A binder for this site on a bacterial 4Fe-4S ferredoxin-type domain-containing protein faces a mixed surface. Aliphatic side chains, which favor burial, share its helices and loops with charged groups that are costly to remove from water unless they find a partner.

Target sequence: MYDELKNIVLASGPSAFGVCEVEELRPHFDALPMDQTEGLSHAISIGAPVSAAVLKGCIIGPTRHYLHNYRMTNWTLDLTAAKLSIAIQNRGFSALPIPASQIVDWEKQTAHLSHKMVAIRAGMGWIGRNNLLVHPEYGSKIRLATILTDMPLEADRPLEQDCGECRKCIDVCPVKAISDSHTDWNKAACLEKLKYFAKVHNVGQYICGLCVKVCQP

Starting minibinder, 88 residues: GRMRTLKRILRAVRSGFLDAETTLAALQQLRAGNSAAAEALLAGYDDGDYYDDDEDDDDNDEVINAEADEYMHLARLAIDYDKGAANQ

The two are predicted to dock like this:
Amino acid sequence: MYDELKNIVLASGPSAFGVCEVEELRPHFDALPMDQTEGLSHAISIGAPVSAAVLKGCIIGPTRHYLHNYRMTNWTLDLTAAKLSIAIQNRGFSALPIPASQIVDWEKQTAHLSHKMVAIRAGMGWIGRNNLLVHPEYGSKIRLATILTDMPLEADRPLEQDCGECRKCIDVCPVKAISDSHTDWNKAACLEKLKYFAKVHNVGQYICGLCVKVCQP
Amino acid sequence: GRMRTLKRILRAVRSGFLDAETTLAALQQLRAGNSAAAEALLAGYDDGDYYDDDEDDDDNDEVINAEADEYMHLARLAIDYDKGAANQ
Repeated sequence: MYDELKNIVLASGPSAFGVCEVEELRPHFDALPMDQTEGLSHAISIGAPVSAAVLKGCIIGPTRHYLHNYRMTNWTLDLTAAKLSIAIQNRGFSALPIPASQIVDWEKQTAHLSHKMVAIRAGMGWIGRNNLLVHPEYGSKIRLATILTDMPLEADRPLEQDCGECRKCIDVCPVKAISDSHTDWNKAACLEKLKYFAKVHNVGQYICGLCVKVCQP
Repeated sequence: GRMRTLKRILRAVRSGFLDAETTLAALQQLRAGNSAAAEALLAGYDDGDYYDDDEDDDDNDEVINAEADEYMHLARLAIDYDKGAANQ
């Protein structure tokens, strides 16, 4: 079953796939009703890369071209999650697709669950200095979505990698929000700059692109 | 005035008309008070019917200089990244 689901995902556009068990993740389900998640034992993480060529245009911050690519990548993930959920249901199991974009508290930036935390446990990457997922091939140039299921699947293991000596994201952050440890990431400074960009760069959404652009393992 | 030139530089780089080196050069000319030289580096850029109410505000040299300095810093970081620097 694992390979069959992976093949569906890869045929649909995304290029990263992993599975983890849910039990240790349940404390991180911020806004999912217990009735929806009861009995869902596994999480499938899927990832699709944003265009490095589009990100190359992010010289002084986000562009409307990056905004469009960001949104289309999320839509690709959401469509793929729907196809995967249908395939799982056709095999007699339950599937709960979680949208790639899932802001339920704009002020605190909370969501149904953390796609990043699922992805880490599913072997998709590690938490970088920039507090984003860092995929071994795509760096932080990746968007993520999650599907919860009761289908018994072989689980992947977390990677034993980190950023090593790379500090490129620290150097390019316009507000110096990024430190050597992701636990020292200054969320408030980053968010304030994102609000500035949403208005001043006319992107209307909280994106930056600068640390993402330079993140390549 | 100078604010309009600043905003045109920023739109030009965001639309892909300017690379990082030309952006830095244009901002340096604006910072030095040489708006005509900065506009010359935008030669051929057509932002069409674009209008930004902030461009019609009275020039405030302190604000313009501060924004130019910030974006010059970002342009310089982009230049350094393009040169393939491995460490900071």

All structures and binding outcomes described here come from computation, and none has been measured. Initially, binder helix 1 meets target I59, I60 and H201, while helix 4 also touches I60 and H201 and extends over target V172, P174, K193, Y196 and V214. Each step makes one mutation in the template, the best binder so far, and is compared with it.

## Step 1: position 74

The mutation is L to V at position 74, in helix 4, where leucine rests against target I60 and P174. It is predicted to be deleterious. The variant cannot be placed reliably, but the shorter valine may fall short of these nonpolar partners, and it is less suited to a helix.

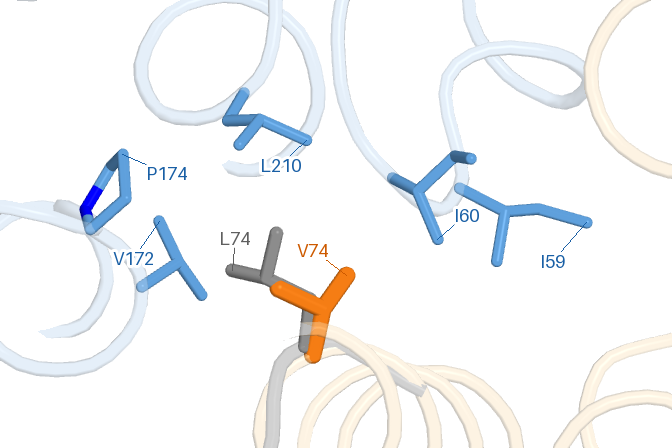
L to V at position 74, laid onto the earlier pose, with the old side chain gray, the new one orange, and target residues including I60 and P174 blue. The close-ups each come from a single predicted structure, whose polar contacts are dashed; the text goes by what most predictions agree on, which may be fewer bonds.

## Step 2: position 14

In helix 1, binder R14 lies against target I60 and H201. R to I at position 14 is predicted to be neutral, so the template stands. The new contacts are uncertain, although the result suggests that a positive charge is dispensable here.

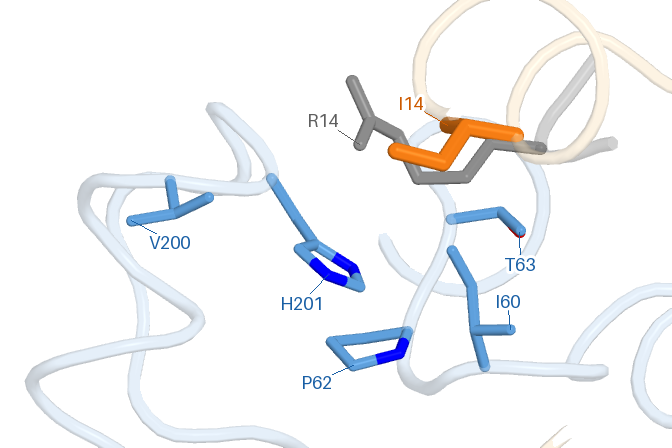
R to I at position 14, with target I60, V200 and H201.

## Step 3: position 81

Y to M at position 81 replaces a helix 4 ring that touches target V214. The predicted effect is deleterious. No dependable model of the complex emerges; possibly flexible methionine covers the valine less steadily than a more rigid side chain.

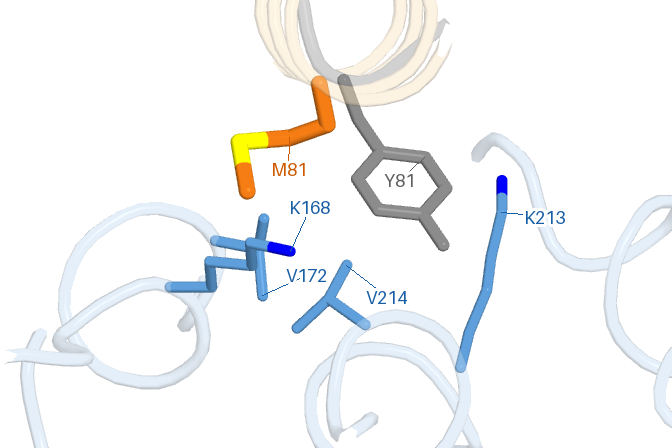
Y to M at position 81, with target K168, V172 and V214.

## Step 4: position 10

L to R at position 10 alters a helix 1 contact with target I60. This mutation is predicted to be beneficial and enters the template.

Arginine keeps that contact and reaches target V200, and the binder shifts. Binder R14 gains hydrogen bonds to the backbones of target R64 and V200, and binder A20 meets target I59. In exchange, binder R14 leaves target I60, binder Y71 loses its hydrogen bond to target H201, and binder L74 leaves target P174. The gain may reflect both arginine's reach and this wider rearrangement.

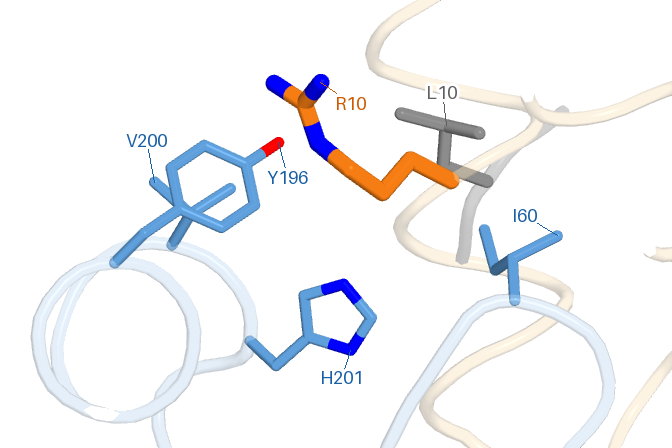
L to R at position 10, with target I60, V200 and H201.

## Step 5: position 10

The arginine now spanning target I60 and V200 is exchanged in R to Q at position 10. The change is predicted to be deleterious, and R10 stays. Without a reliable structure, one can only infer that glutamine lacks the necessary length or charge.

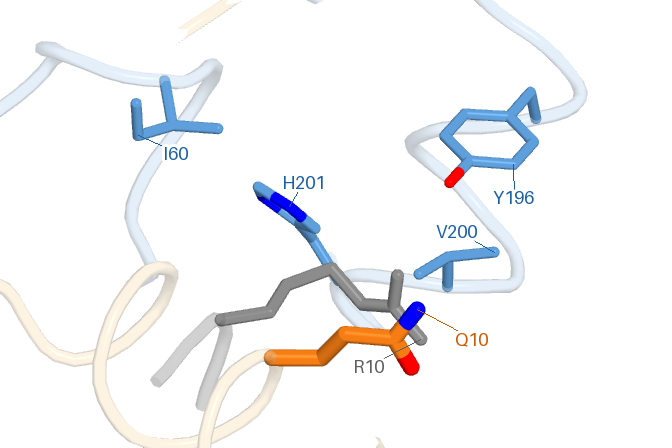
R to Q at position 10, with target I60 and V200.

## Step 6: position 23

Binder T23, in helix 2, only grazes target I59. T to W at position 23 is predicted to be strongly deleterious. The binder's placement becomes uncertain, and a plausible explanation is that the bulky indole finds no room beside the target loop.

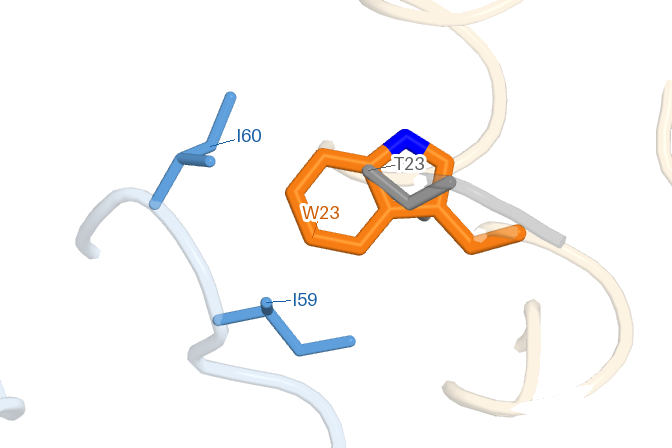
T to W at position 23, with target I59 and I60.

## Step 7: position 81

Y to I at position 81 again removes the ring beside target V214. The prediction is neutral, and the template keeps tyrosine. Isoleucine preserves the V214 contact, suggesting that a compact, branched side chain can serve where methionine does not, though the two are tested in different templates.

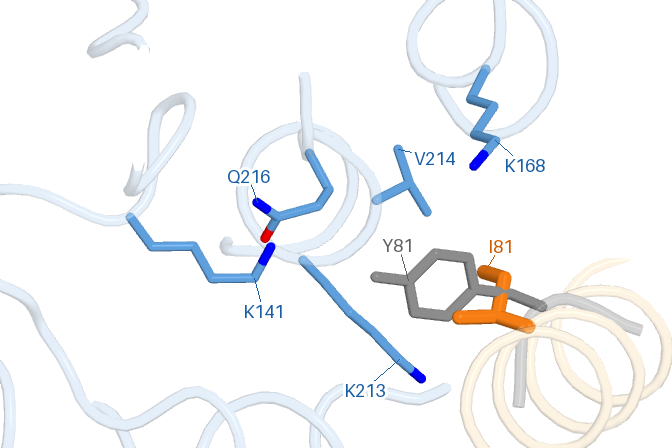
Y to I at position 81, with target K168, K213 and V214.

## Step 8: position 75

A to Y at position 75 enlarges a helix 4 residue in marginal contact with target I59. It is predicted to be deleterious. The new contacts cannot be assigned, but as at position 23, an aromatic ring may crowd the loop.

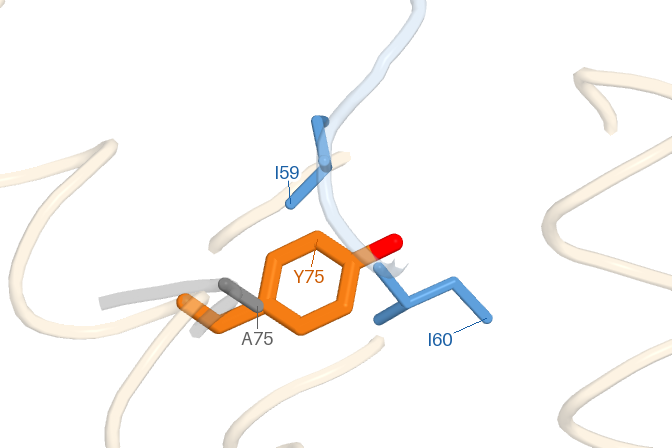
A to Y at position 75, with target I59 and I60.

## Step 9: position 14

R to E at position 14 reverses the charge of a residue that touches target H201 and hydrogen bonds to the backbones of target R64 and V200. The reversal is predicted to be neutral and is not retained. Glutamate loses the V200 bond but keeps the other contacts, while binder R10 gains target H201. The R64 bond joins two backbones, which probably helps it survive the substitution.

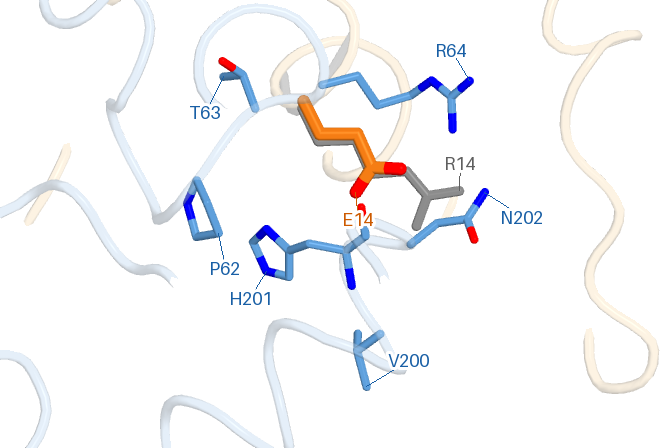
R to E at position 14, with target R64, V200 and H201.

## Step 10: position 71

Binder Y71, in helix 4, covers target I60 and hydrogen bonds to target Y196. For Y to Q at position 71, the predicted effect is neutral, leaving the template unchanged. Glutamine still touches I60 but loses the hydrogen bond. A new salt bridge between binder D49 and target R64 may compensate.

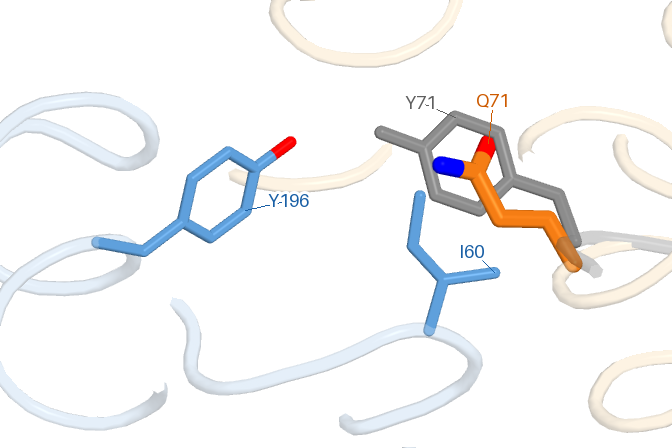
Y to Q at position 71, with target I60 and Y196.

## Step 11: position 70

E to Y at position 70 replaces the helix 4 glutamate that forms a salt bridge with target K193. This is predicted to be strongly deleterious. No trustworthy arrangement results, but losing the charge pair is a likely cause, since tyrosine cannot balance the lysine as a carboxylate does.

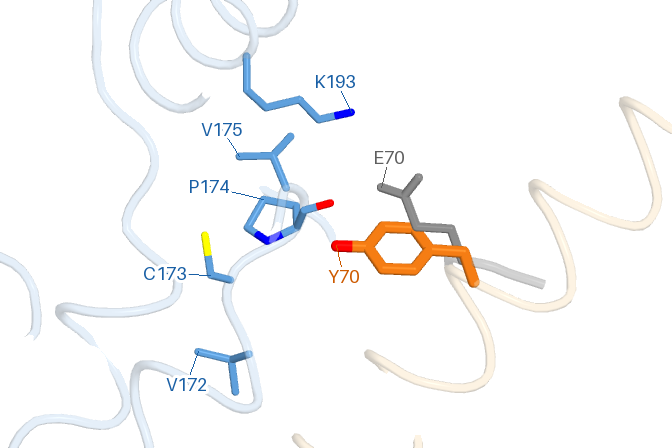
E to Y at position 70, with target P174 and K193.

## Step 12: position 71

With Y to L at position 71, an aliphatic side chain replaces the tyrosine contacting target I60 and Y196. The mutation is predicted to be deleterious, and its interface is unresolved. Since glutamine is tolerated, the position may prefer a side chain with a polar end.

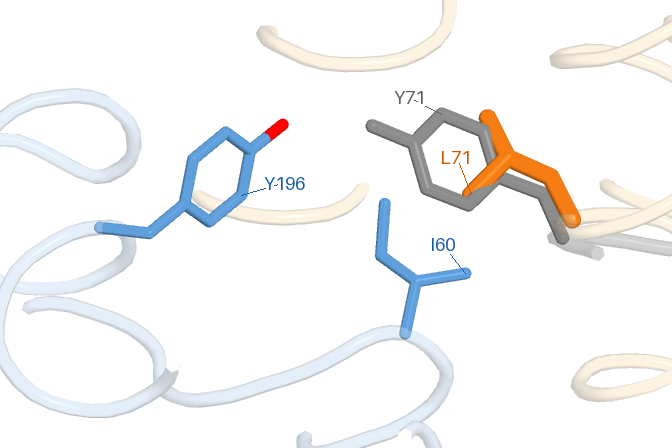
Y to L at position 71, with target I60 and Y196.

## Step 13: position 10

R to D at position 10 puts a short acid where arginine lies across target I60 and V200. The predicted outcome is strongly deleterious. Although the complex cannot be modelled with confidence, aspartate is shorter than glutamine and opposite in charge to arginine, and either feature could explain the larger penalty.

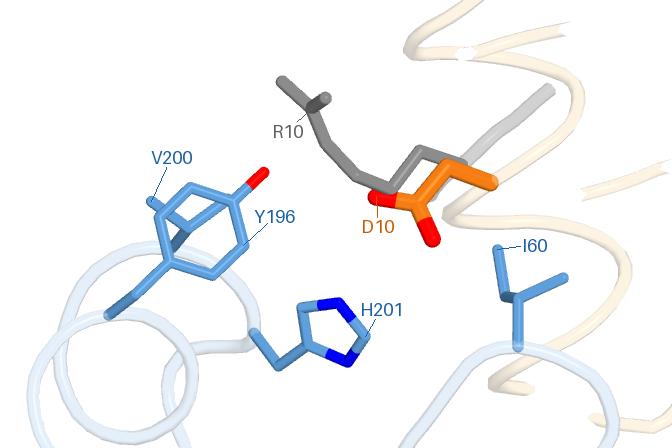
R to D at position 10, with target I60 and V200.

## Step 14: position 15

Binder S15, in helix 1, has no consistent partner on the target. S to D at position 15 is predicted to be strongly beneficial and joins R10 in the template.

Aspartate only brushes target R64. Nearby, binder R10 gains target H201, while binder R14 settles against R64 and moves a hydrogen bond from the backbone of target V200 to that of H201. So light a contact hardly explains the gain, but the acid may attract target R64 and ease its repulsion of binder R14.

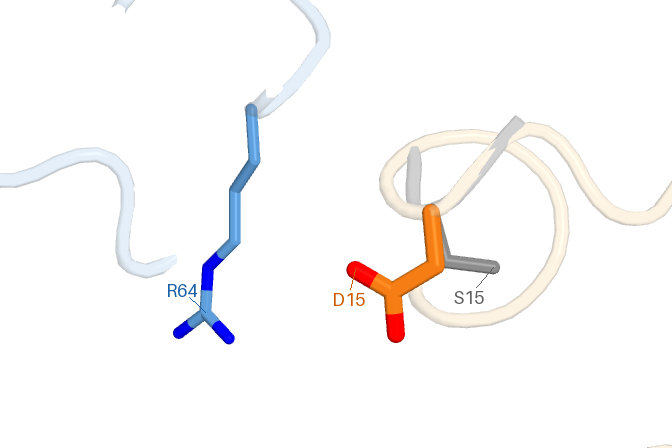
S to D at position 15, with target R64.

## Step 15: position 14

R to I at position 14 now replaces an arginine that touches target R64, H201 and V203 and bonds to the backbones of the first two. It is again predicted to be neutral, and R14 remains. Isoleucine retains only a contact with H201, which binder R10 ceases to touch. Relief from the like charge of target R64 may offset these losses.

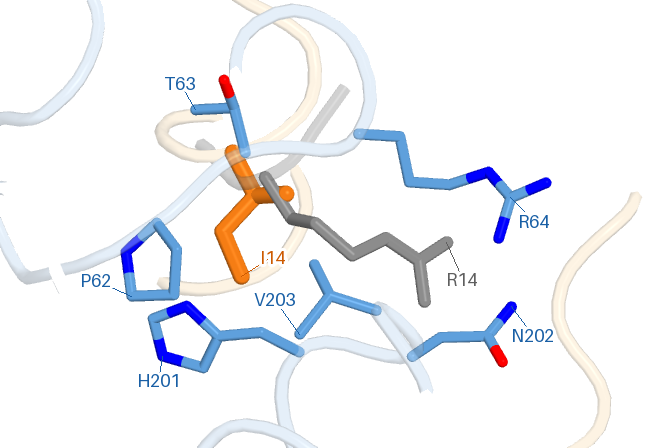
R to I at position 14, with target R64, H201 and V203.

## Step 16: position 84

G to E at position 84 adds a side chain late in helix 4, where glycine makes no lasting target contact. The mutation is predicted to be beneficial and is carried forward. Glutamate forms a salt bridge with target K168. Binder Y81 leaves target K213, meets target K168 and V172, and hydrogen bonds to target D171. The charge pair probably secures this end, perhaps helped by glutamate's greater helix propensity.

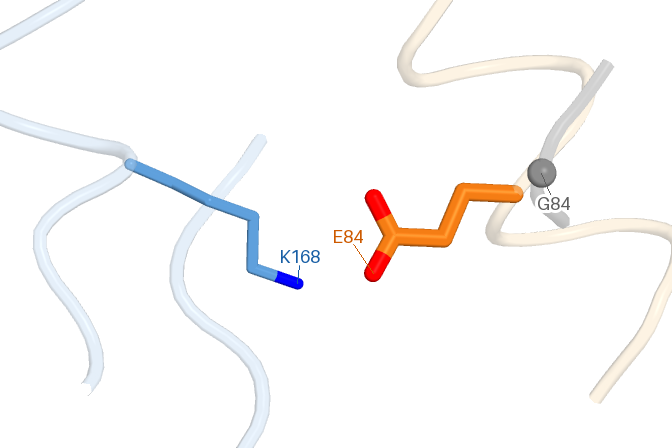
G to E at position 84, with target K168.

## Step 17: position 71

Y to I at position 71 substitutes a β-branched residue for the tyrosine linking target I60 and Y196. This is predicted to be strongly deleterious. Isoleucine touches I60 but cannot bond to Y196. Binder R10 trades its packing against target V200 and H201 for hydrogen bonds to Y196 and H201, and binder R14 loses its backbone bond to target R64. As with leucine, the missing polar end may matter, here compounded by branching close to the helix backbone.

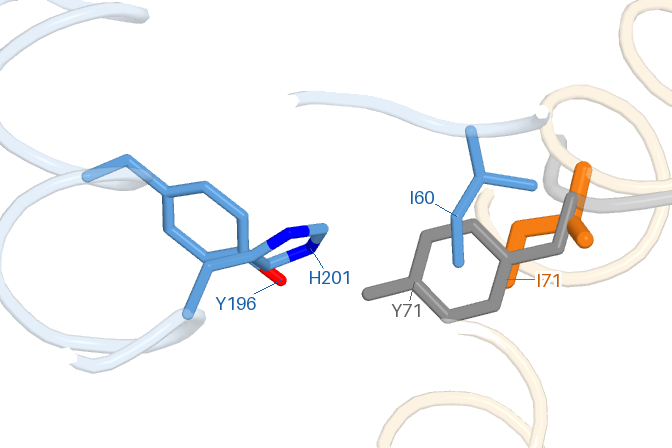
Y to I at position 71, with target I60, Y196 and H201.

## What the target favors

The best design is that of step 16, combining R10, D15 and E84. It is predicted to bind far better than the start, and its interface is modelled with confidence.

Final sequence: GRMRTLKRIRRAVRDGFLDAETTLAALQQLRAGNSAAAEALLAGYDDGDYYDDDEDDDDNDEVINAEADEYMHLARLAIDYDKEAANQ

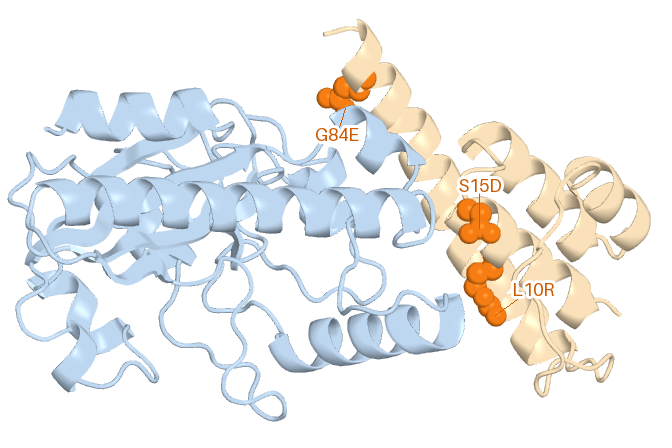
The final complex, with the target pale blue, the binder pale orange, and side chains that differ from the start as orange spheres.

The predictions favor a nonpolar core, with binder V13 and A20 on the target's I59–I60 loop, binder L74 on target I60, P174 and L210, and binder L77 on target V172. Position 10 does best with long, cationic arginine. Position 71 prefers polar-ended tyrosine or glutamine, position 81 accepts tyrosine or isoleucine, and position 14 tolerates varied chemistry.

Around this core, the models favor acids facing the target's bases: in the final complex, binder D15 and D49 pair with target R64, and binder E70, D82 and E84 with target K193, K213 and K168, respectively. They disfavor large aromatics at binder positions 23 and 75, shorter side chains at 10 and 74, leucine or isoleucine at 71, methionine at 81, and tyrosine in place of the acid at 70.